Substitutions in a minibinder against a uracil-DNA glycosylase-like protein

The target is a uracil-DNA glycosylase-like domain-containing protein from Spongospora subterranea.

Target sequence, possibly a single domain: MSTRSITCRAASFLPIMDTRDCSSPVLLILGSAPGVVSLQKQEYYGHPSNHFWRILENLFDIPAELPYRERCRRVIQRRIVLWDVCHEFNRTGSSDSSIHGITVNAIEQLIARLPSIQTIACNGQQAARLLNRHTRLPADIRVVTLPSSSPAHAIKNAVLAKTELWRNILGCELLDQIV

Starting binder sequence: MTTFAEALEAVQSMPDPRVRIPVRVPGTDRVTVIEVTLTPDSIDPDDPEEREDIRAVADLLRAAAAQ

This is the structural model for those sequences.
């Protein structure tokens, strides 16, 4: 594991969702907290090595080369909400294991406001652990853990491999609603 | 665009290893604060992930100085 050389104290972003509450989102994707590249850009998954937007391109036909605001608009159209578990946090580098000193977002309130959400998909194990530790969710919400979109290996086709894992975990019933 | 060598020099030569950087949230009038703490002797310039982190901090420092 590489030594983390940069430590940030910051707040995560507002959720990517329709502010008028006229959409019926079915999927909430939760990360743990943004890293420094994402904080600098003020964009979800802004690190150029992160596979997130390329995975969404493969799954949902949201071209990764679009401007960020347009990518977010397409996410909303696909009935997807993006957020993070942490509200305020400290982290060193881009490693989720370094996250500490947190407050959590009001995820329970978001779920109550958006009753169409069927599935919460945690992007990575740390997001899943934080969600489980800090929230109590209705039993009828399906919670799944996705392999992290952060790069873990310098191998060919990691994006395509993660895409198929995400597809299988999310499942065809959910994905059919996102068309 | 700043070369990586320039970004690394900017980060390594900070006189105060802790800075509070206000950042405007794009498309809004909200401001958030990023507090960055640097440990220069722990930086690995050959780690691709750290290279992008270093560039991001340098960009934050330049933006803050321009205000």

All structures and binding effects described here are predicted by computation, and none has been measured.

1. What does E35D do in the binder's second strand? Its predicted effect is neutral, so the starting design remains the parent sequence. Both residues make a backbone hydrogen bond with target R9, which needs no particular side chain. Aspartate adds packing against R9, while binder E49 loses its packing against target S94.

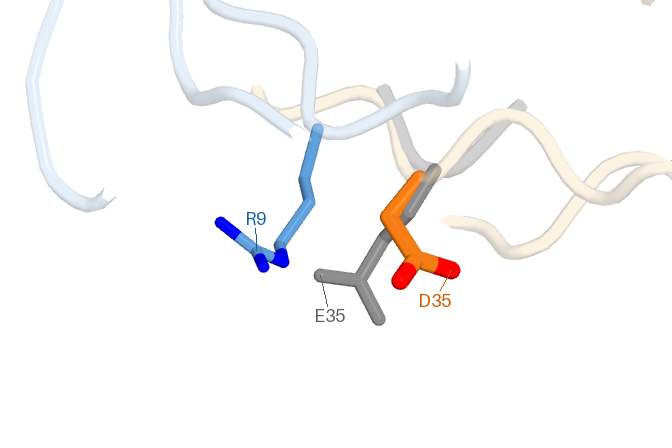
E35D beside target R9, with the old side chain in gray, the new one in orange and the target in blue. Here and below, any dashes link polar atoms that lie close in one sampled model; the text follows the consensus of the predictions, so the two can differ.

2. How does V57W fare in the binder's second helix? It is predicted to bind far worse and is dropped. Valine rests against target I6, whereas the variant cannot be placed reliably on the target. The large indole ring probably does not fit this nonpolar contact.

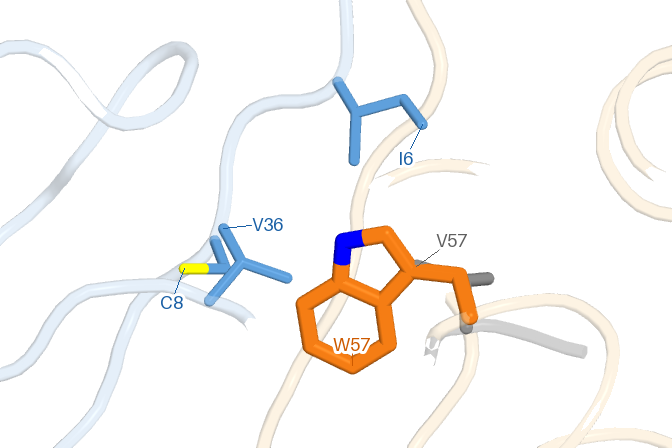
V57W with target I6, C8 and V36.

3. What follows from D59T, on the same helix? Predicted affinity is about the same, and the parent sequence stays. Threonine lies against target Q40 as aspartate does, suggesting that this contact needs no negative charge. Binder E49 again loses its packing against target S94.

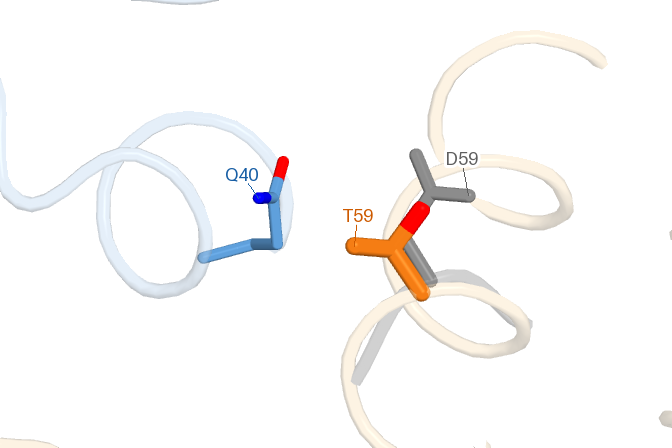
D59T beside target Q40.

4. What is the effect of T32Y in the second strand? It is strongly disfavored by the calculation and is discarded. Threonine only grazes target A11 and Q42, and with tyrosine no convincing complex emerges. There may be no room for a ring, but such light contacts do not establish the cause.

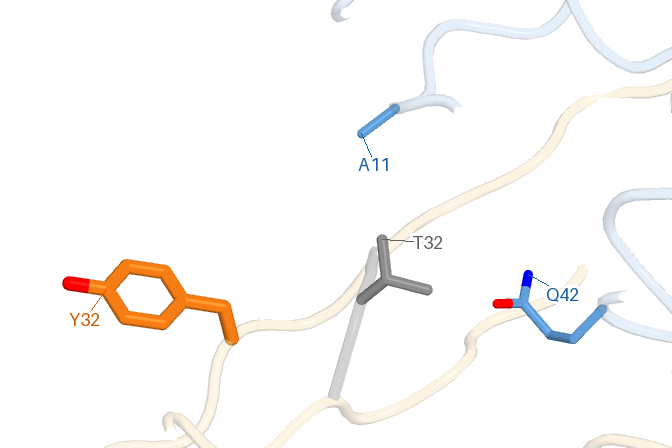
T32Y overlaid on the parent pose, near target A11 and Q42.

5. How does the second helix respond to A56H? Predicted affinity is much lower, so alanine stays. Its methyl group nestles among target V36, V37 and Q40. The histidine variant has no dependable binding mode, plausibly because its ring holds the binder's helix away from the target's.

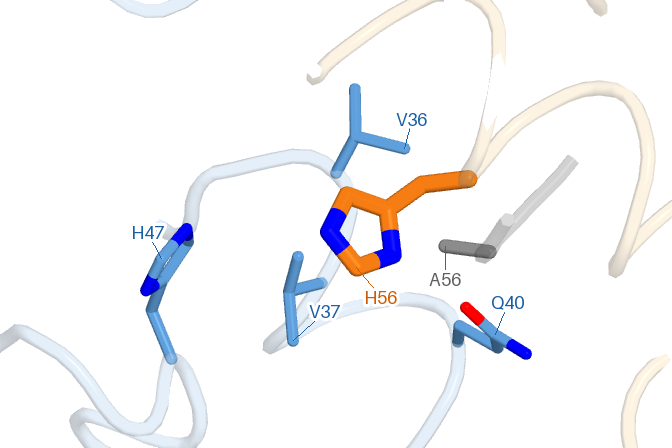
A56H among target V36, V37, Q40 and H47.

6. What happens with E50P, earlier in that helix? The predicted effect is strongly negative, and the substitution is rejected. Glutamate only brushes target R4 and S5, yet the variant's placement becomes uncertain. Proline restricts the backbone and could distort the helix, although losing glutamate may also matter.

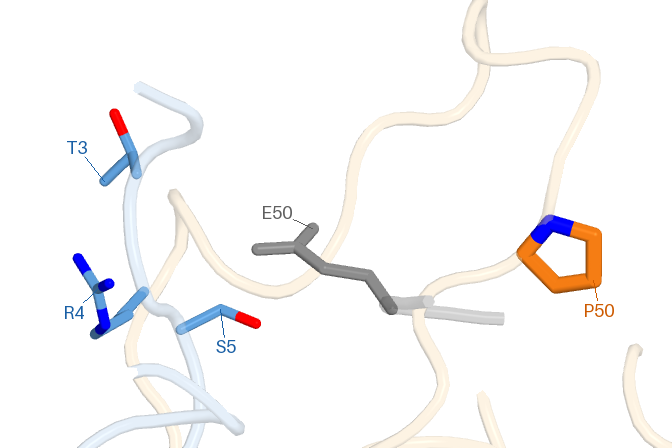
E50P overlaid on the parent pose, near target T3, R4 and S5.

7. What does A56T do at the site tested in round 5? It is predicted to bind far worse and is not kept. Threonine still meets target V36, V37 and Q40, but binder E49 loses its hydrogen bond to target S94, and binder E52 and D59 part from target P48 and Q40, respectively. Even a small branched side chain seems enough to shift the helix.

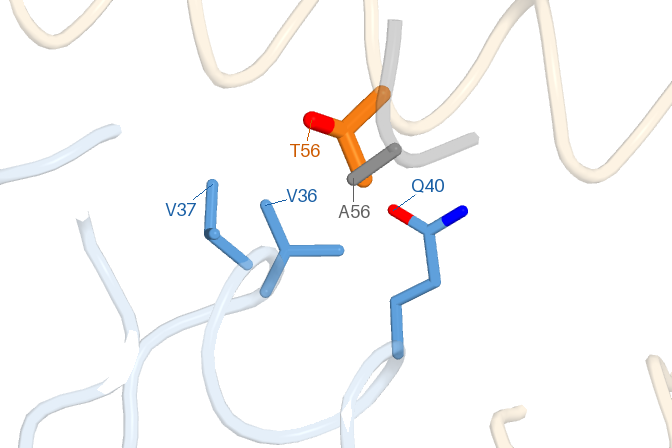
A56T with target V36, V37 and Q40.

8. How does D47N, in a binder loop, compare with the parent sequence? It is predicted to be neutral and is not adopted. Neither aspartate nor asparagine holds a lasting contact with the target, which fits the charge mattering little in this design.

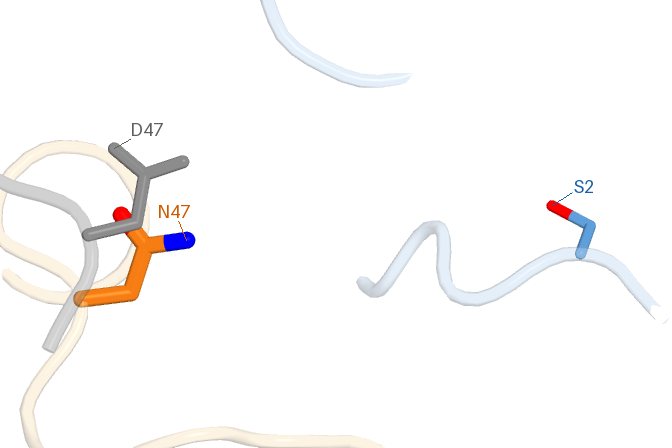
D47N near target S2.

9. What comes of pairing E35D with D59G? Predicted affinity is lower, and neither is kept. Binder D35 retains the backbone bond to target R9 and binder I34 gains contact with target C8, but glycine gives up the contact with target Q40. Since E35D alone is neutral, D59G is the likelier cause, through lost packing or a more flexible helix.

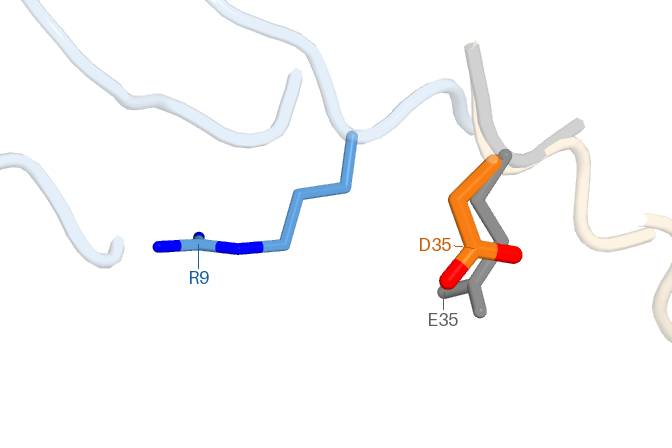
E35D beside target R9.

10. What about D47K together with L60Y? The pair is strongly disfavored by the calculation and is set aside. In the parent sequence, binder D47 has no stable partner and L60 leans on target Q40, while the variant yields no trustworthy complex. Either the charge reversal or the bulkier ring could be responsible.

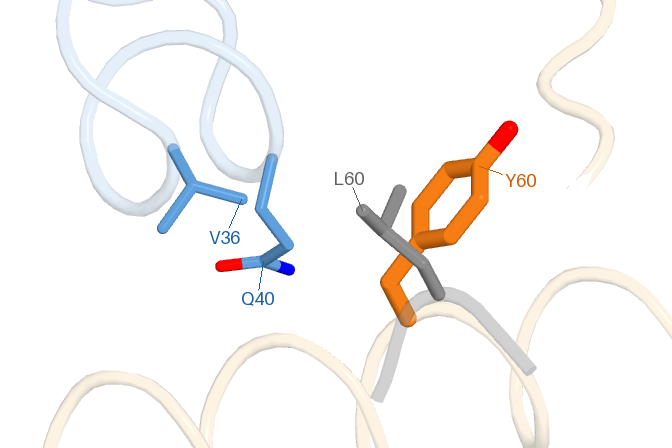
L60Y overlaid on the parent pose, near target V36 and Q40.

11. How do V23F and A56R fare together? They are predicted to be highly deleterious, and the parent sequence stands. Binder V23, in the first strand, originally touches target Q42, and A56 faces the target helix. The variant cannot be positioned with confidence. Crowding by arginine would fit rounds 5 and 7, though phenylalanine may contribute.

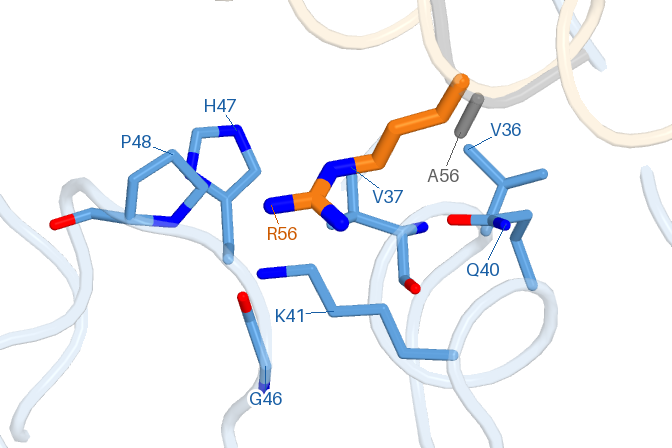
A56R overlaid on the parent pose, with target residues including V36, V37, Q40 and H47.

12. What does E49L do near the start of the second helix? Predicted affinity is essentially unchanged, so glutamate stays. Leucine gives up contact with target H47 and the hydrogen bond to target S94, and lies against target P151 and A152 instead. The new nonpolar contacts may offset the lost polar ones.

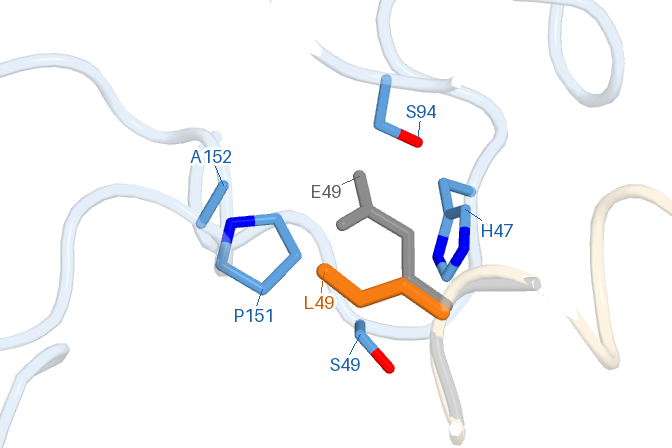
E49L with target H47, S49, S94, P151 and A152.

13. What results from V36F in the binder's second strand, combined with E50K? The variant is predicted to bind far worse and is discarded. Binder V36 only skims the target, whereas phenylalanine presses against target I6, C8 and V36. Lysine meets target R4, and binder D59 loses target Q40. The added packing does not explain the result. Strain from the ring or repulsion between lysine and arginine might, but this round cannot separate them.

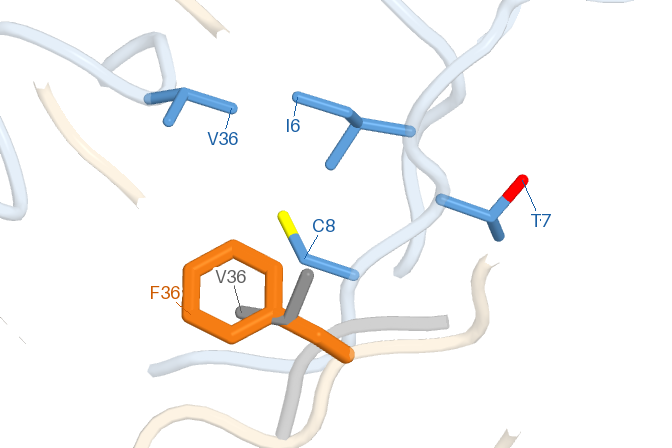
Binder V36F with target I6, T7, C8 and V36.

14. How does E49D combine with A56H? The predicted effect is strongly negative, and both are dropped. No reliable complex shows whether aspartate can reach glutamate's partners, target H47 and S94. A56H alone is similarly damaging, so little can be inferred about E49D.

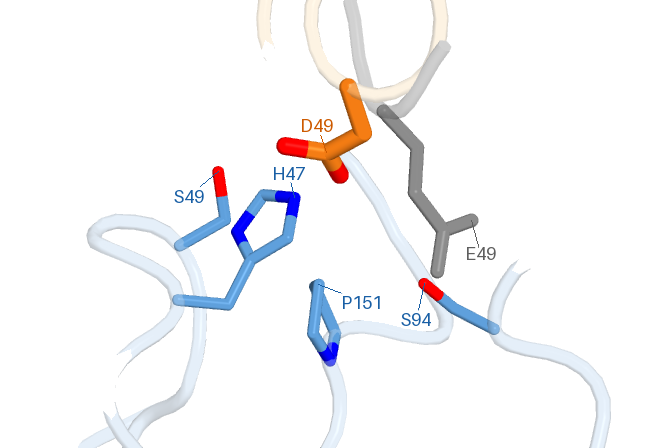
E49D overlaid on the parent pose, near target H47, S49, S94 and P151.

15. What is the effect of D53T in the second helix? Predicted affinity is higher, and this variant becomes the parent sequence. Aspartate touches target V36, while threonine reaches both V36 and I6, whose nonpolar side chains probably suit its methyl group better than a carboxylate. Binder D47 and E49 also gain salt bridges to target R4, and binder E50 gains a hydrogen bond to the backbone of target S5. Some packing against target V37, P48 and S94 is lost.

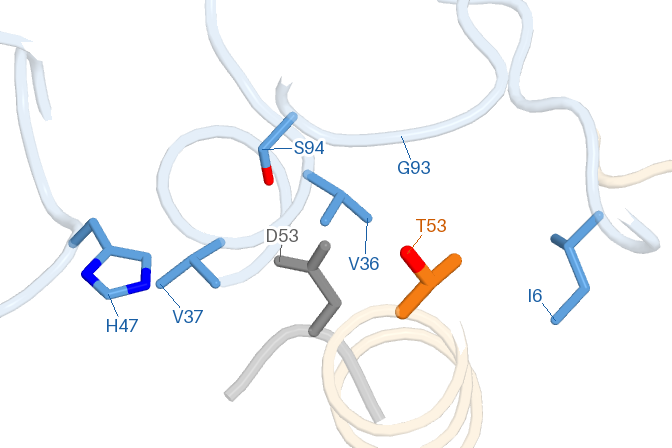
D53T with target I6, V36, V37, H47, G93 and S94.

16. What happens when S42A and D59E are added? The pair is favored by the calculation and joins D53T in the parent sequence. In the binder loop, serine only brushes target T3, R4 and S5, whereas alanine settles against S5. Glutamate preserves the contact with target Q40 and generally suits a helix better than aspartate. Either substitution could supply the gain, as neither is tested alone.

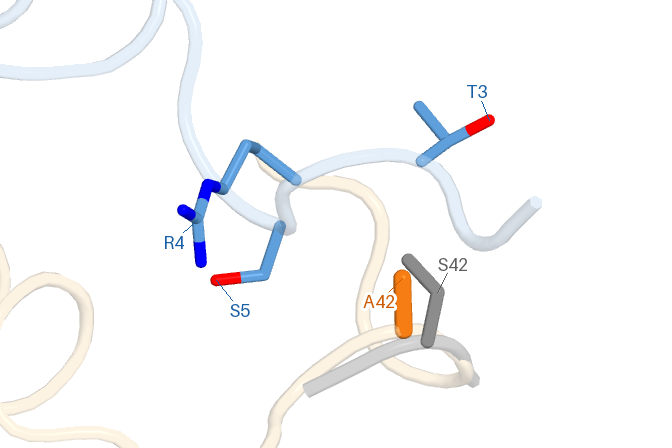
S42A near target T3, R4 and S5.

17. How does A42E fare in that loop? It is predicted to bind worse, so alanine is retained. Glutamate makes only glancing contact with target T3 and S5, while binder L38 loses target S5 and binder V57 loses target I6. A long, charged side chain seems to prevent the close approach that alanine allows.

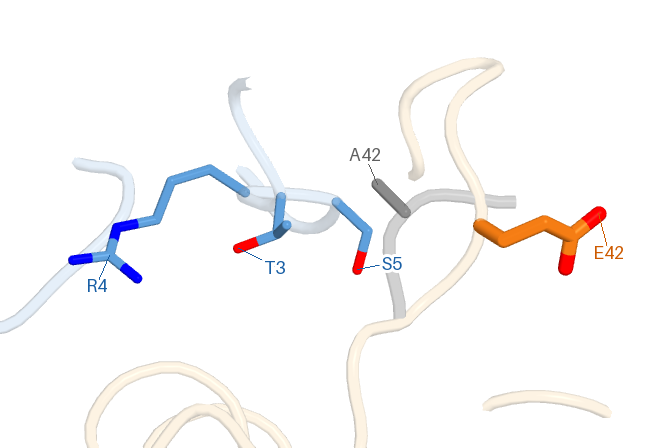
A42E near target T3, R4 and S5.

18. What do L38I and E50S do together? Predicted affinity is much lower, and the parent sequence is unchanged. In the second strand, isoleucine keeps leucine's contact with target I6 but not with S5. Serine loses glutamate's hydrogen bonds to target S5, probably because it is too short, and binder V57 parts from target I6. The penalty cannot be assigned to either substitution alone.

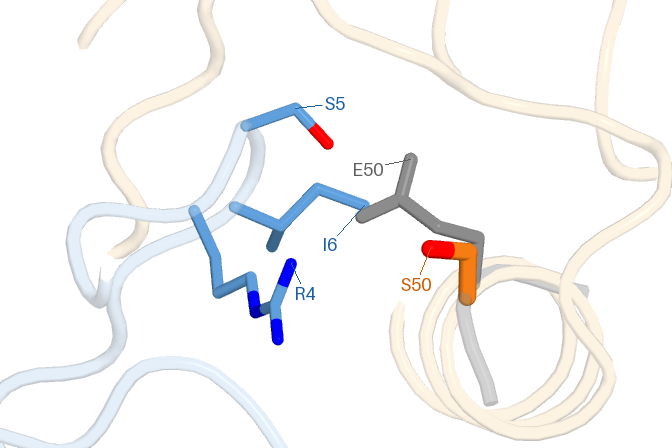
E50S with target R4, S5 and I6.

The best design comes from round 16. It carries S42A, D53T and D59E, has a confidently modelled interface, and is predicted to bind far better than the starting design.

Final binder sequence: MTTFAEALEAVQSMPDPRVRIPVRVPGTDRVTVIEVTLTPDAIDPDDPEERETIRAVAELLRAAAAQ

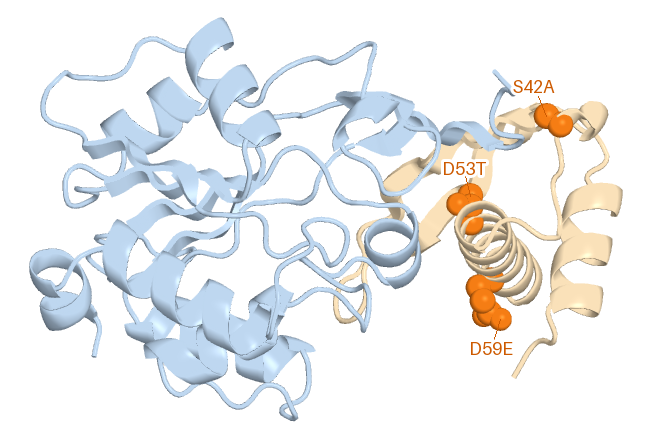
The final complex, with the target in pale blue, the binder in pale orange and side chains that differ from the start as orange spheres.

The predictions favor a binder that pairs a strand with the target's strand and lays a helix beside it. Binder E35, T37 and T39 make backbone hydrogen bonds with target R9, T7 and S5, respectively. Nonpolar side chains support this pairing, with binder I34 against target C8, A10 and L39, and binder L38 and V57 against target I6. Nearby, binder V23 and P26 cover target Q42.

Along the binder's helix, the calculation favors threonine over aspartate at 53, facing target I6 and V36, and alanine at 56. Target Q40 is met by binder L60 and by position 59, where aspartate, threonine and glutamate all make contact. At the target's N-terminal loop, the favored design places a small residue at binder position 42, acidic D47 and E49 beside target R4, and E50 within hydrogen-bonding reach of target S5.

The predictions argue against enlarging binder A56, and against tryptophan at 57, tyrosine at 32, proline at 50, glutamate at 42 and probably glycine at 59. Every variant that introduces an aromatic ring or replaces E50 is strongly disfavored, although several carry a second substitution that may share the blame.